A nanobody against a putative Se/S carrier protein-like domain

The surface we are looking at is a helical face with a short strand beside it, on a putative Se/S carrier protein-like domain-containing protein from the Terrabacteria group. A nanobody covers it, mainly with its three binding loops, CDR1, CDR2 and CDR3.

Here is the target: MREKRPALVITFPTTAAAMGCETLCIERGLPGRTIPVPGEVAAGCGLAWKALPSDEELLRGELAAAGIPTEGYTVIDMWEVVR

And here is the starting nanobody: QVQLVESGGGLVQAGGSLRLSCAASGFTISNAPMAWYRQAPGKQRELVAAIASDGTTAYADFVKGRFTISRGNAKNTVYLQMNSLSVEDTAVYYCATVLVDSSGALVDYWGQGTQVTVSS

Folding the sequences together gives this model.
Amino acid sequence: MREKRPALVITFPTTAAAMGCETLCIERGLPGRTIPVPGEVAAGCGLAWKALPSDEELLRGELAAAGIPTEGYTVIDMWEVVR
Amino acid sequence: QVQLVESGGGLVQAGGSLRLSCAASGFTISNAPMAWYRQAPGKQRELVAAIASDGTTAYADFVKGRFTISRGNAKNTVYLQMNSLSVEDTAVYYCATVLVDSSGALVDYWGQGTQVTVSS
């Protein structure tokens, strides 16, 4: 069964920023994962970070402190397989 | 010590194929994003392809399905398969990553590059 659920999508002006976000999040145990940029979101590069909407404040703070430029924080509904 | 070493470049005729390799040392590529960039004379360095640690990929628009980035975790190596090459693909190709160093800072690492020359 598939259900639409809100997801936070973080976009980046460059691929280097997207790579830095992934590296930082893996290193520090931060929530989310890299996804291809969804078609409904404009971005400067083809990679984005997907997390829960509730993670936004945490991720904004961590990315800003690490000097990672971001392009946008957008909550969109994405299809997910639910059990 | 983190090091990235590109190889596999060379001279190829238009329409031909090349496979580039980027051997990594000092870190495990399965835990890191990897990317290929290129720079032609007089032009800015530009992204060609990127691969996230989980295998998610992204490509520049000019790739148009001709190139494929992949990862050989057992060999700690990232590849760029380039097909249907044209003169516009002539450039130095670099692999790159971003890692956290011992101070906790994010650092960009680049290889020295490998030349790809496409003749008409």

Residues are numbered sequentially along each chain, not by an antibody scheme, and mutations are always in the binder. Every structure and binding outcome here is computed, and none is measured.

We begin with two mutations in CDR2, D54N and T56I. D54 only grazes target E22, R33 and T34, while T56 rests on the target strand at T34, I35 and P36. The predicted outcome is a large improvement, and both mutations are carried forward. I56 covers the same strand residues, and N54 makes a hydrogen bond to the backbone of target T34. Asparagine can donate such a bond where aspartate cannot, and losing a negative charge near target E22 may also help.

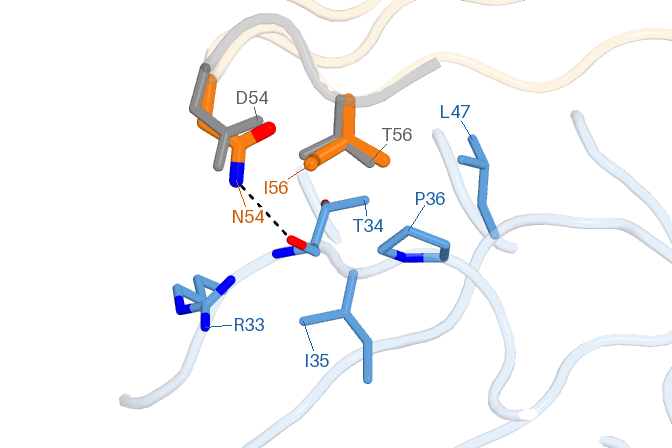
D54N and T56I beside target R33 to P36, with old side chains gray, new ones orange and target residues blue. In every panel, a dashed line is a polar contact in that particular model; the text follows the consensus of the predictions, so the two can differ.

Next come I56L and L99K. I56 lies on the target strand, and L99, in CDR3, brushes target T23. Together they make for a worse predicted binder than the best design so far. L56 keeps the strand contacts, K99 forms a salt bridge with target E27, and binder V100 reaches target L24. But packing against target G20, T23 and G46 is reduced, which may outweigh those gains.

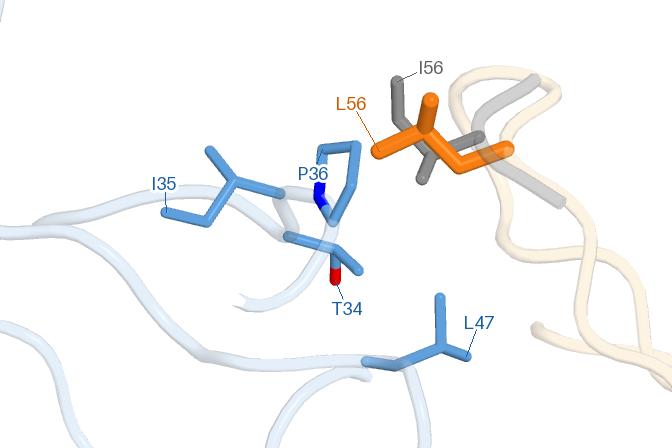
I56L beside target T34, I35 and P36.

Consider N31F with A35S, both in CDR1. N31 skims target I26, and A35 sits against target M19. This pair is expected to worsen binding greatly. The nanobody shifts its position, F31 finds no lasting partner, and S35 only grazes target P36. A polar hydroxyl may suit the greasy methionine poorly, though the bulky phenylalanine could also be responsible.

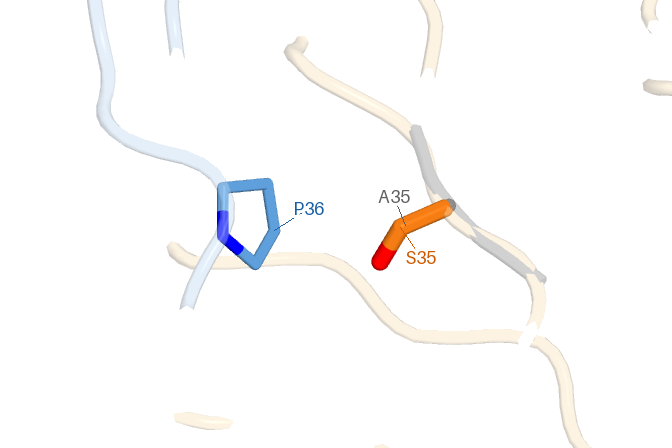
A35S near target P36, with the old binder laid onto the new pose.

Staying in CDR1, we take I29V and P33L. I29 has no regular contact with the target, whereas P33 nestles against target M19 and E22. The computed call is a large loss. V29 remains out of contact, and L33 touches target M19, E22 and L47, adding a backbone hydrogen bond to E22. Yet binder A35, I56 and L106 each lose a contact, suggesting that the larger side chain disturbs the wider fit.

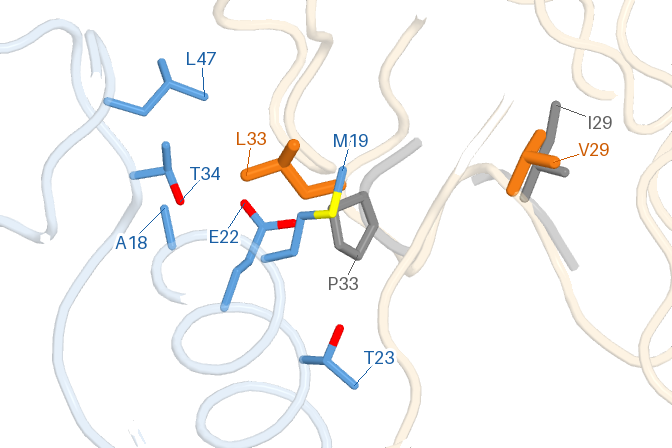
P33L and I29V, with target M19, E22 and L47.

Now we try N54E with T57L. N54 bonds to the backbone of target T34, and T57 lightly touches target L47. The variant is predicted to be far inferior to the best design so far. L57 remains marginal, while E54 loses the hydrogen bond and merely brushes target E22 and R33. Putting an acid back near that glutamate is a plausible cause.

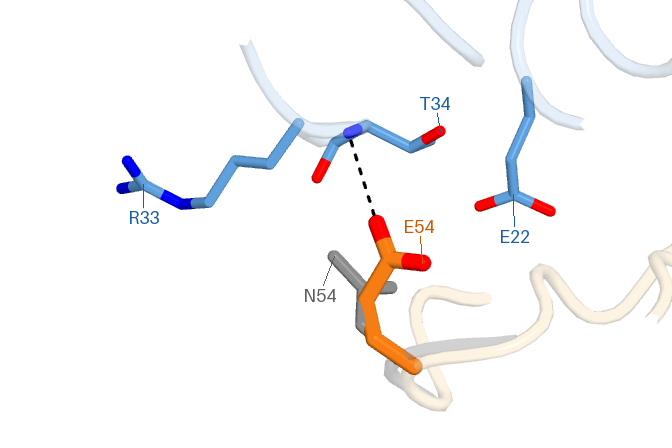
N54E beside target E22, R33 and T34.

N31L and A52H alter a residue that skims target I26 and a CDR2 alanine that presses on target T34. The forecast is a severe impairment. No reliable bound arrangement emerges, so we have no new contacts to read. Histidine may simply be too big for the space the alanine fills.

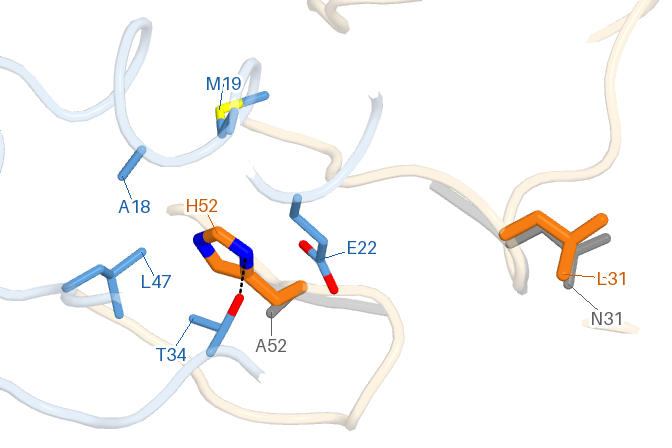
A52H and N31L, with target M19, E22 and T34.

Another pair of changes is made, N31T and V100L. N31 lies at the edge of target I26, and V100, in CDR3, leans on target E27. The modelled outcome is an improvement, and this becomes the best design so far. T31 and L100 have the same partners as before, so the contacts do not explain the gain. Leucine might fit the glutamate's carbon chain better, but either mutation could contribute.

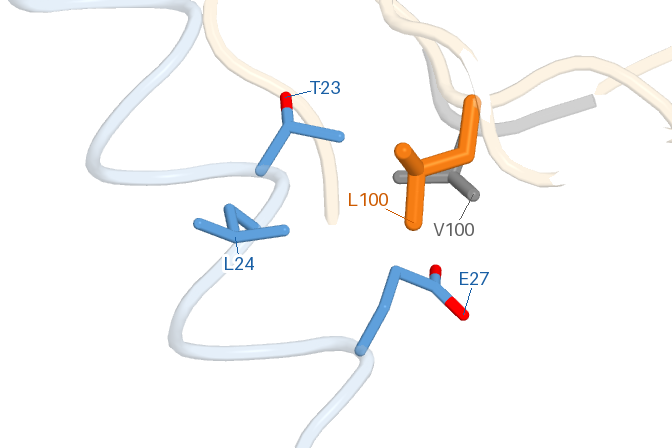
V100L beside target T23, L24 and E27.

With P33H and N54S, we replace the proline against target M19 and E22 and the asparagine bonded to target T34. That makes for a far worse binder in the prediction, with no dependable placement on the target. Histidine may crowd the helix, and serine may be too short to reach the strand.

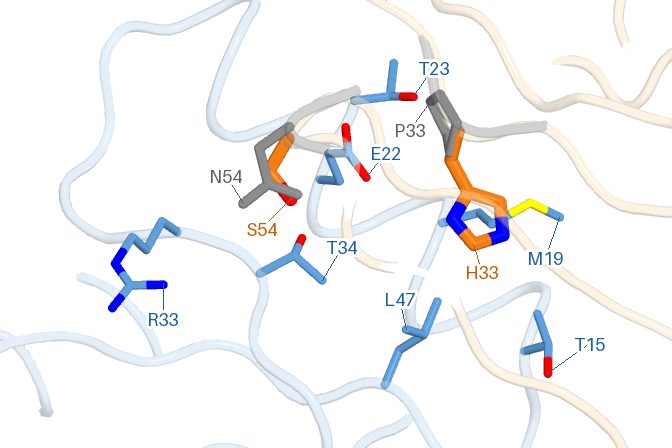
P33H and N54S near target M19, E22 and T34, with the variant laid onto the earlier design's pose.

Consider P33S together with S53R. P33 touches target M19 and E22, and S53, in CDR2, hydrogen bonds to that glutamate through both backbone and side chain. These mutations are expected to weaken binding. S33 keeps target M19 and bonds to E22. R53 retains the backbone bond, lies against target E22 and I26, and forms a salt bridge with E27. Apparently that does not repay the loss of the rigid proline ring, the hydroxyl at binder position 53, or both.

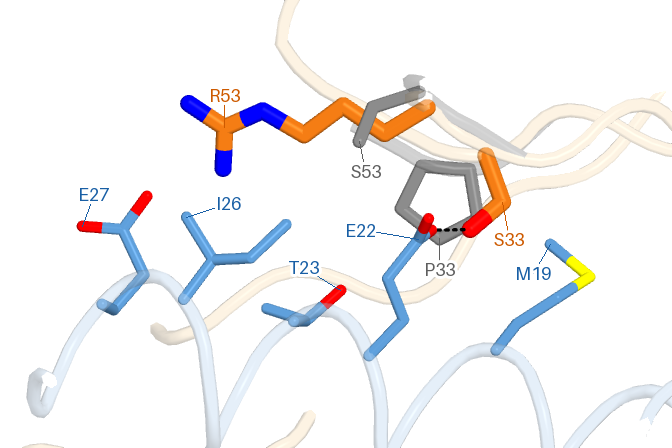
S53R and P33S beside target M19, E22, I26 and E27.

S53N comes paired with L106I. S53 holds target E22, while L106, in CDR3, sits among target G20, T23 and I68. The computed call is a loss. N53 keeps the backbone bond and rests on target E22 and I26, but the side-chain bond is gone. I106 no longer reaches target T23, and binder P33 slips off target E22. Any of these could account for the decline.

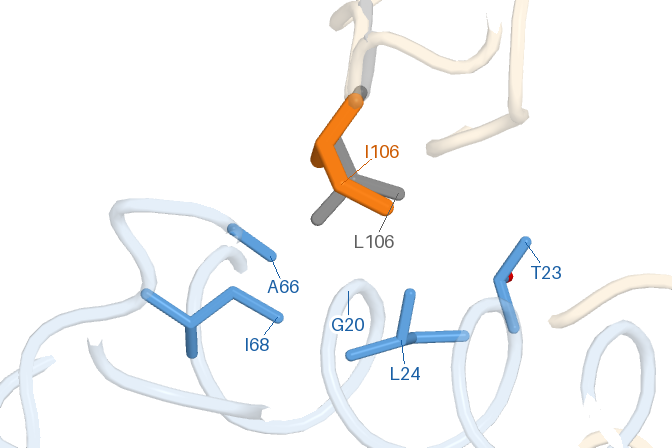
L106I beside target G20, T23 and I68.

Here is a single mutation, D108E, at a CDR3 position with no consistent target contact. It is predicted to be superior to the best design so far, and we carry it forward. E108 just reaches target A16. The charge is unchanged, so the extra length presumably matters, although so faint a contact is a thin explanation.

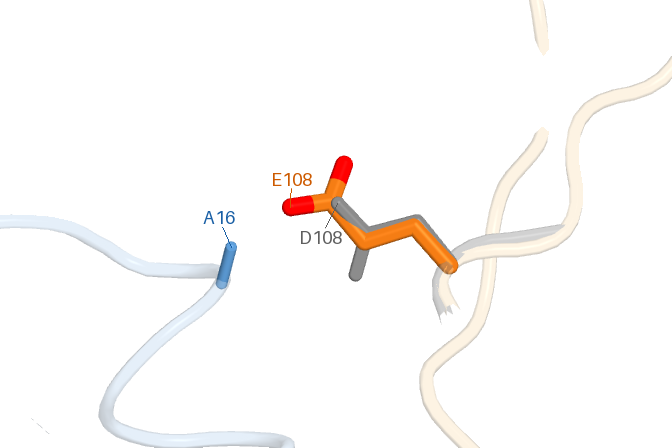
D108E near target A16.

L100N replaces the leucine lying against target E27. The forecast is impaired binding. N100 makes only glancing contact with target T23 and E27. Since nothing else is mutated, we can pin the effect on this position, where a hydrophobic side chain seems to pack better than a polar amide.

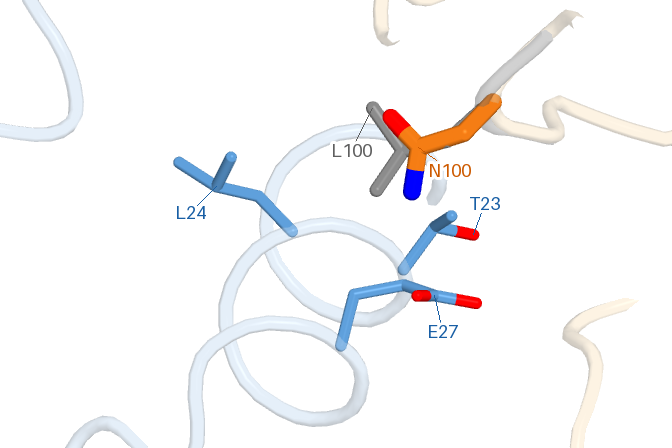
L100N beside target T23, L24 and E27.

We turn to I56T and A105L. I56 covers the target strand, and A105, in CDR3, has no settled partner. The predicted outcome is essentially no change, and neither is kept. L105 stays out of contact. T56 covers the same residues and adds a hydrogen bond to the backbone of target T34, perhaps compensating for its smaller hydrophobic surface.

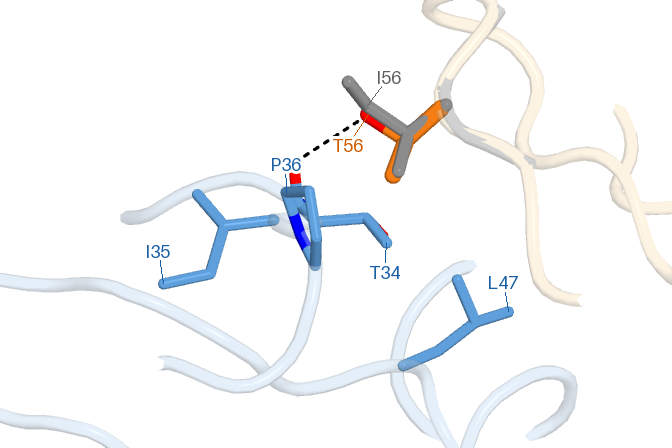
I56T beside target T34, I35 and P36.

N54D and I56T restore the starting CDR2, replacing the asparagine bonded to target T34 and the isoleucine across target T34 to P36. This makes for a worse modelled binder. D54 loses the hydrogen bond and T56 touches only target I35 and P36, although binder L100 gains target L24. A looser hold on target T34 is the likely cost.

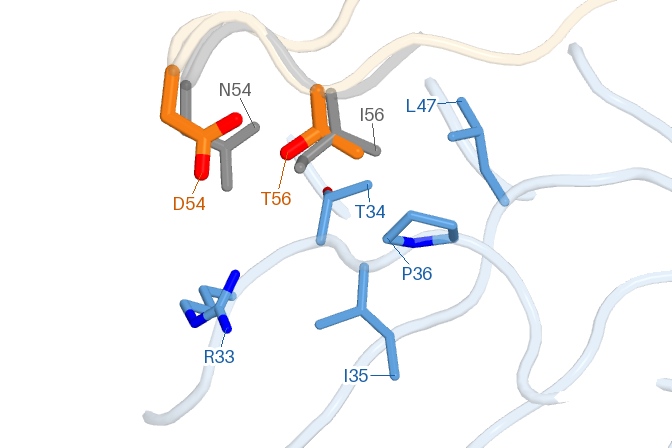
I56T and N54D beside target R33 to P36.

Now consider S53I and E108R. S53 hydrogen bonds to target E22, and E108 grazes target A16. The pair is expected to leave binding about where it is, and the best design so far stands. I53 keeps the backbone bond and lies against target E22 and I26, while R108 still grazes A16. Target E22 also gains a backbone bond from binder N54 and loses contact with binder P33. New contacts may offset the missing hydroxyl, or the two mutations may cancel.

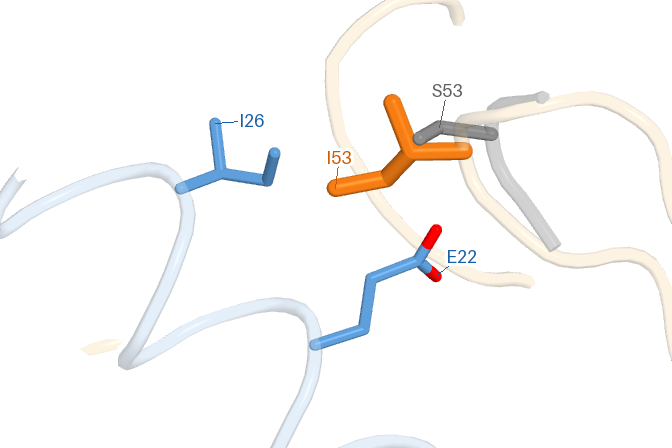
S53I beside target E22 and I26.

Take I56T alone, where the isoleucine spans target T34, I35 and P36. The computed call is no appreciable change, so I56 stays. T56 again keeps that packing and bonds to the backbone of target T34. Since this reversal costs little until N54D accompanies it, we can infer that D54N supplies most of the gain from the first pair.

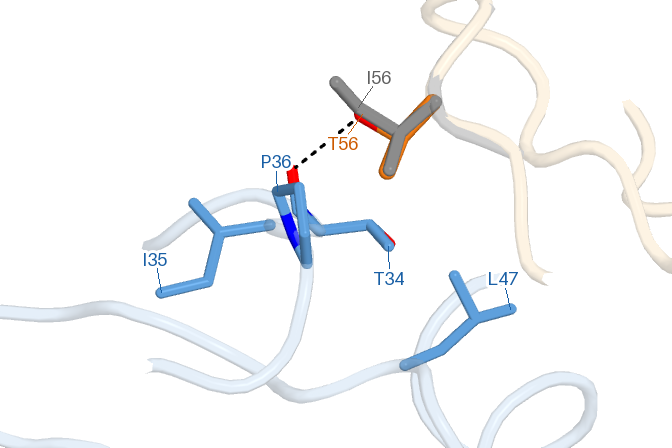
I56T with target T34, I35, P36 and L47.

The best design overall carries N31T, D54N, T56I, V100L and D108E. It is predicted to bind far better than the start, with a confidently modelled interface.

Its sequence is: QVQLVESGGGLVQAGGSLRLSCAASGFTISTAPMAWYRQAPGKQRELVAAIASNGITAYADFVKGRFTISRGNAKNTVYLQMNSLSVEDTAVYYCATVLLDSSGALVEYWGQGTQVTVSS

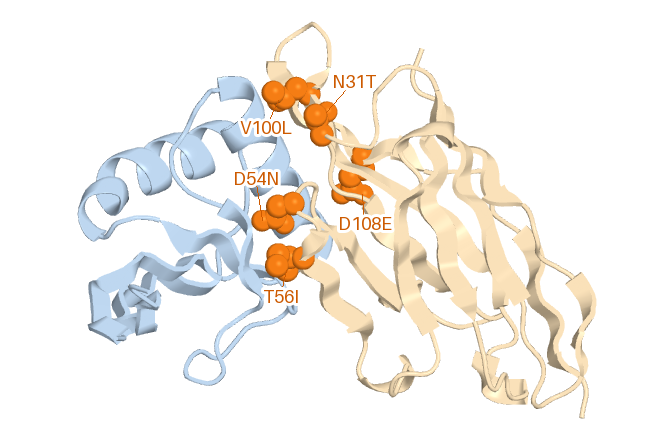
The whole final complex, with the target pale blue, the binder pale orange and side chains that differ from the start as orange spheres.

So what does this target want? Along its strand, the predictions favor asparagine at binder position 54, bonding to the backbone of target T34, with isoleucine or threonine at 56 and a small alanine at 52. Against target M19 and E22, they favor the binder's compact P33 and A35. Binder position 53 holds target E22 through its backbone, and serine adds a side-chain bond, though isoleucine is tolerated in one pairing. The binder's framework L47 and CDR2 A58 supply further packing.

In CDR3, the favored design lays hydrophobic V98, L100 and L106 along the helical face, with backbone bonds from V98 and G104 to target T23 and R28. Glutamate is preferred to aspartate at binder position 108.

The predictions argue against an acid at binder position 54 or asparagine at 100 and, on the evidence of paired mutations only, against replacing P33, enlarging A52 or making A35 polar. Both variants that add a salt bridge to target E27 fare worse, so the predictions favor preserving close packing and backbone hydrogen bonds over reaching for that charge.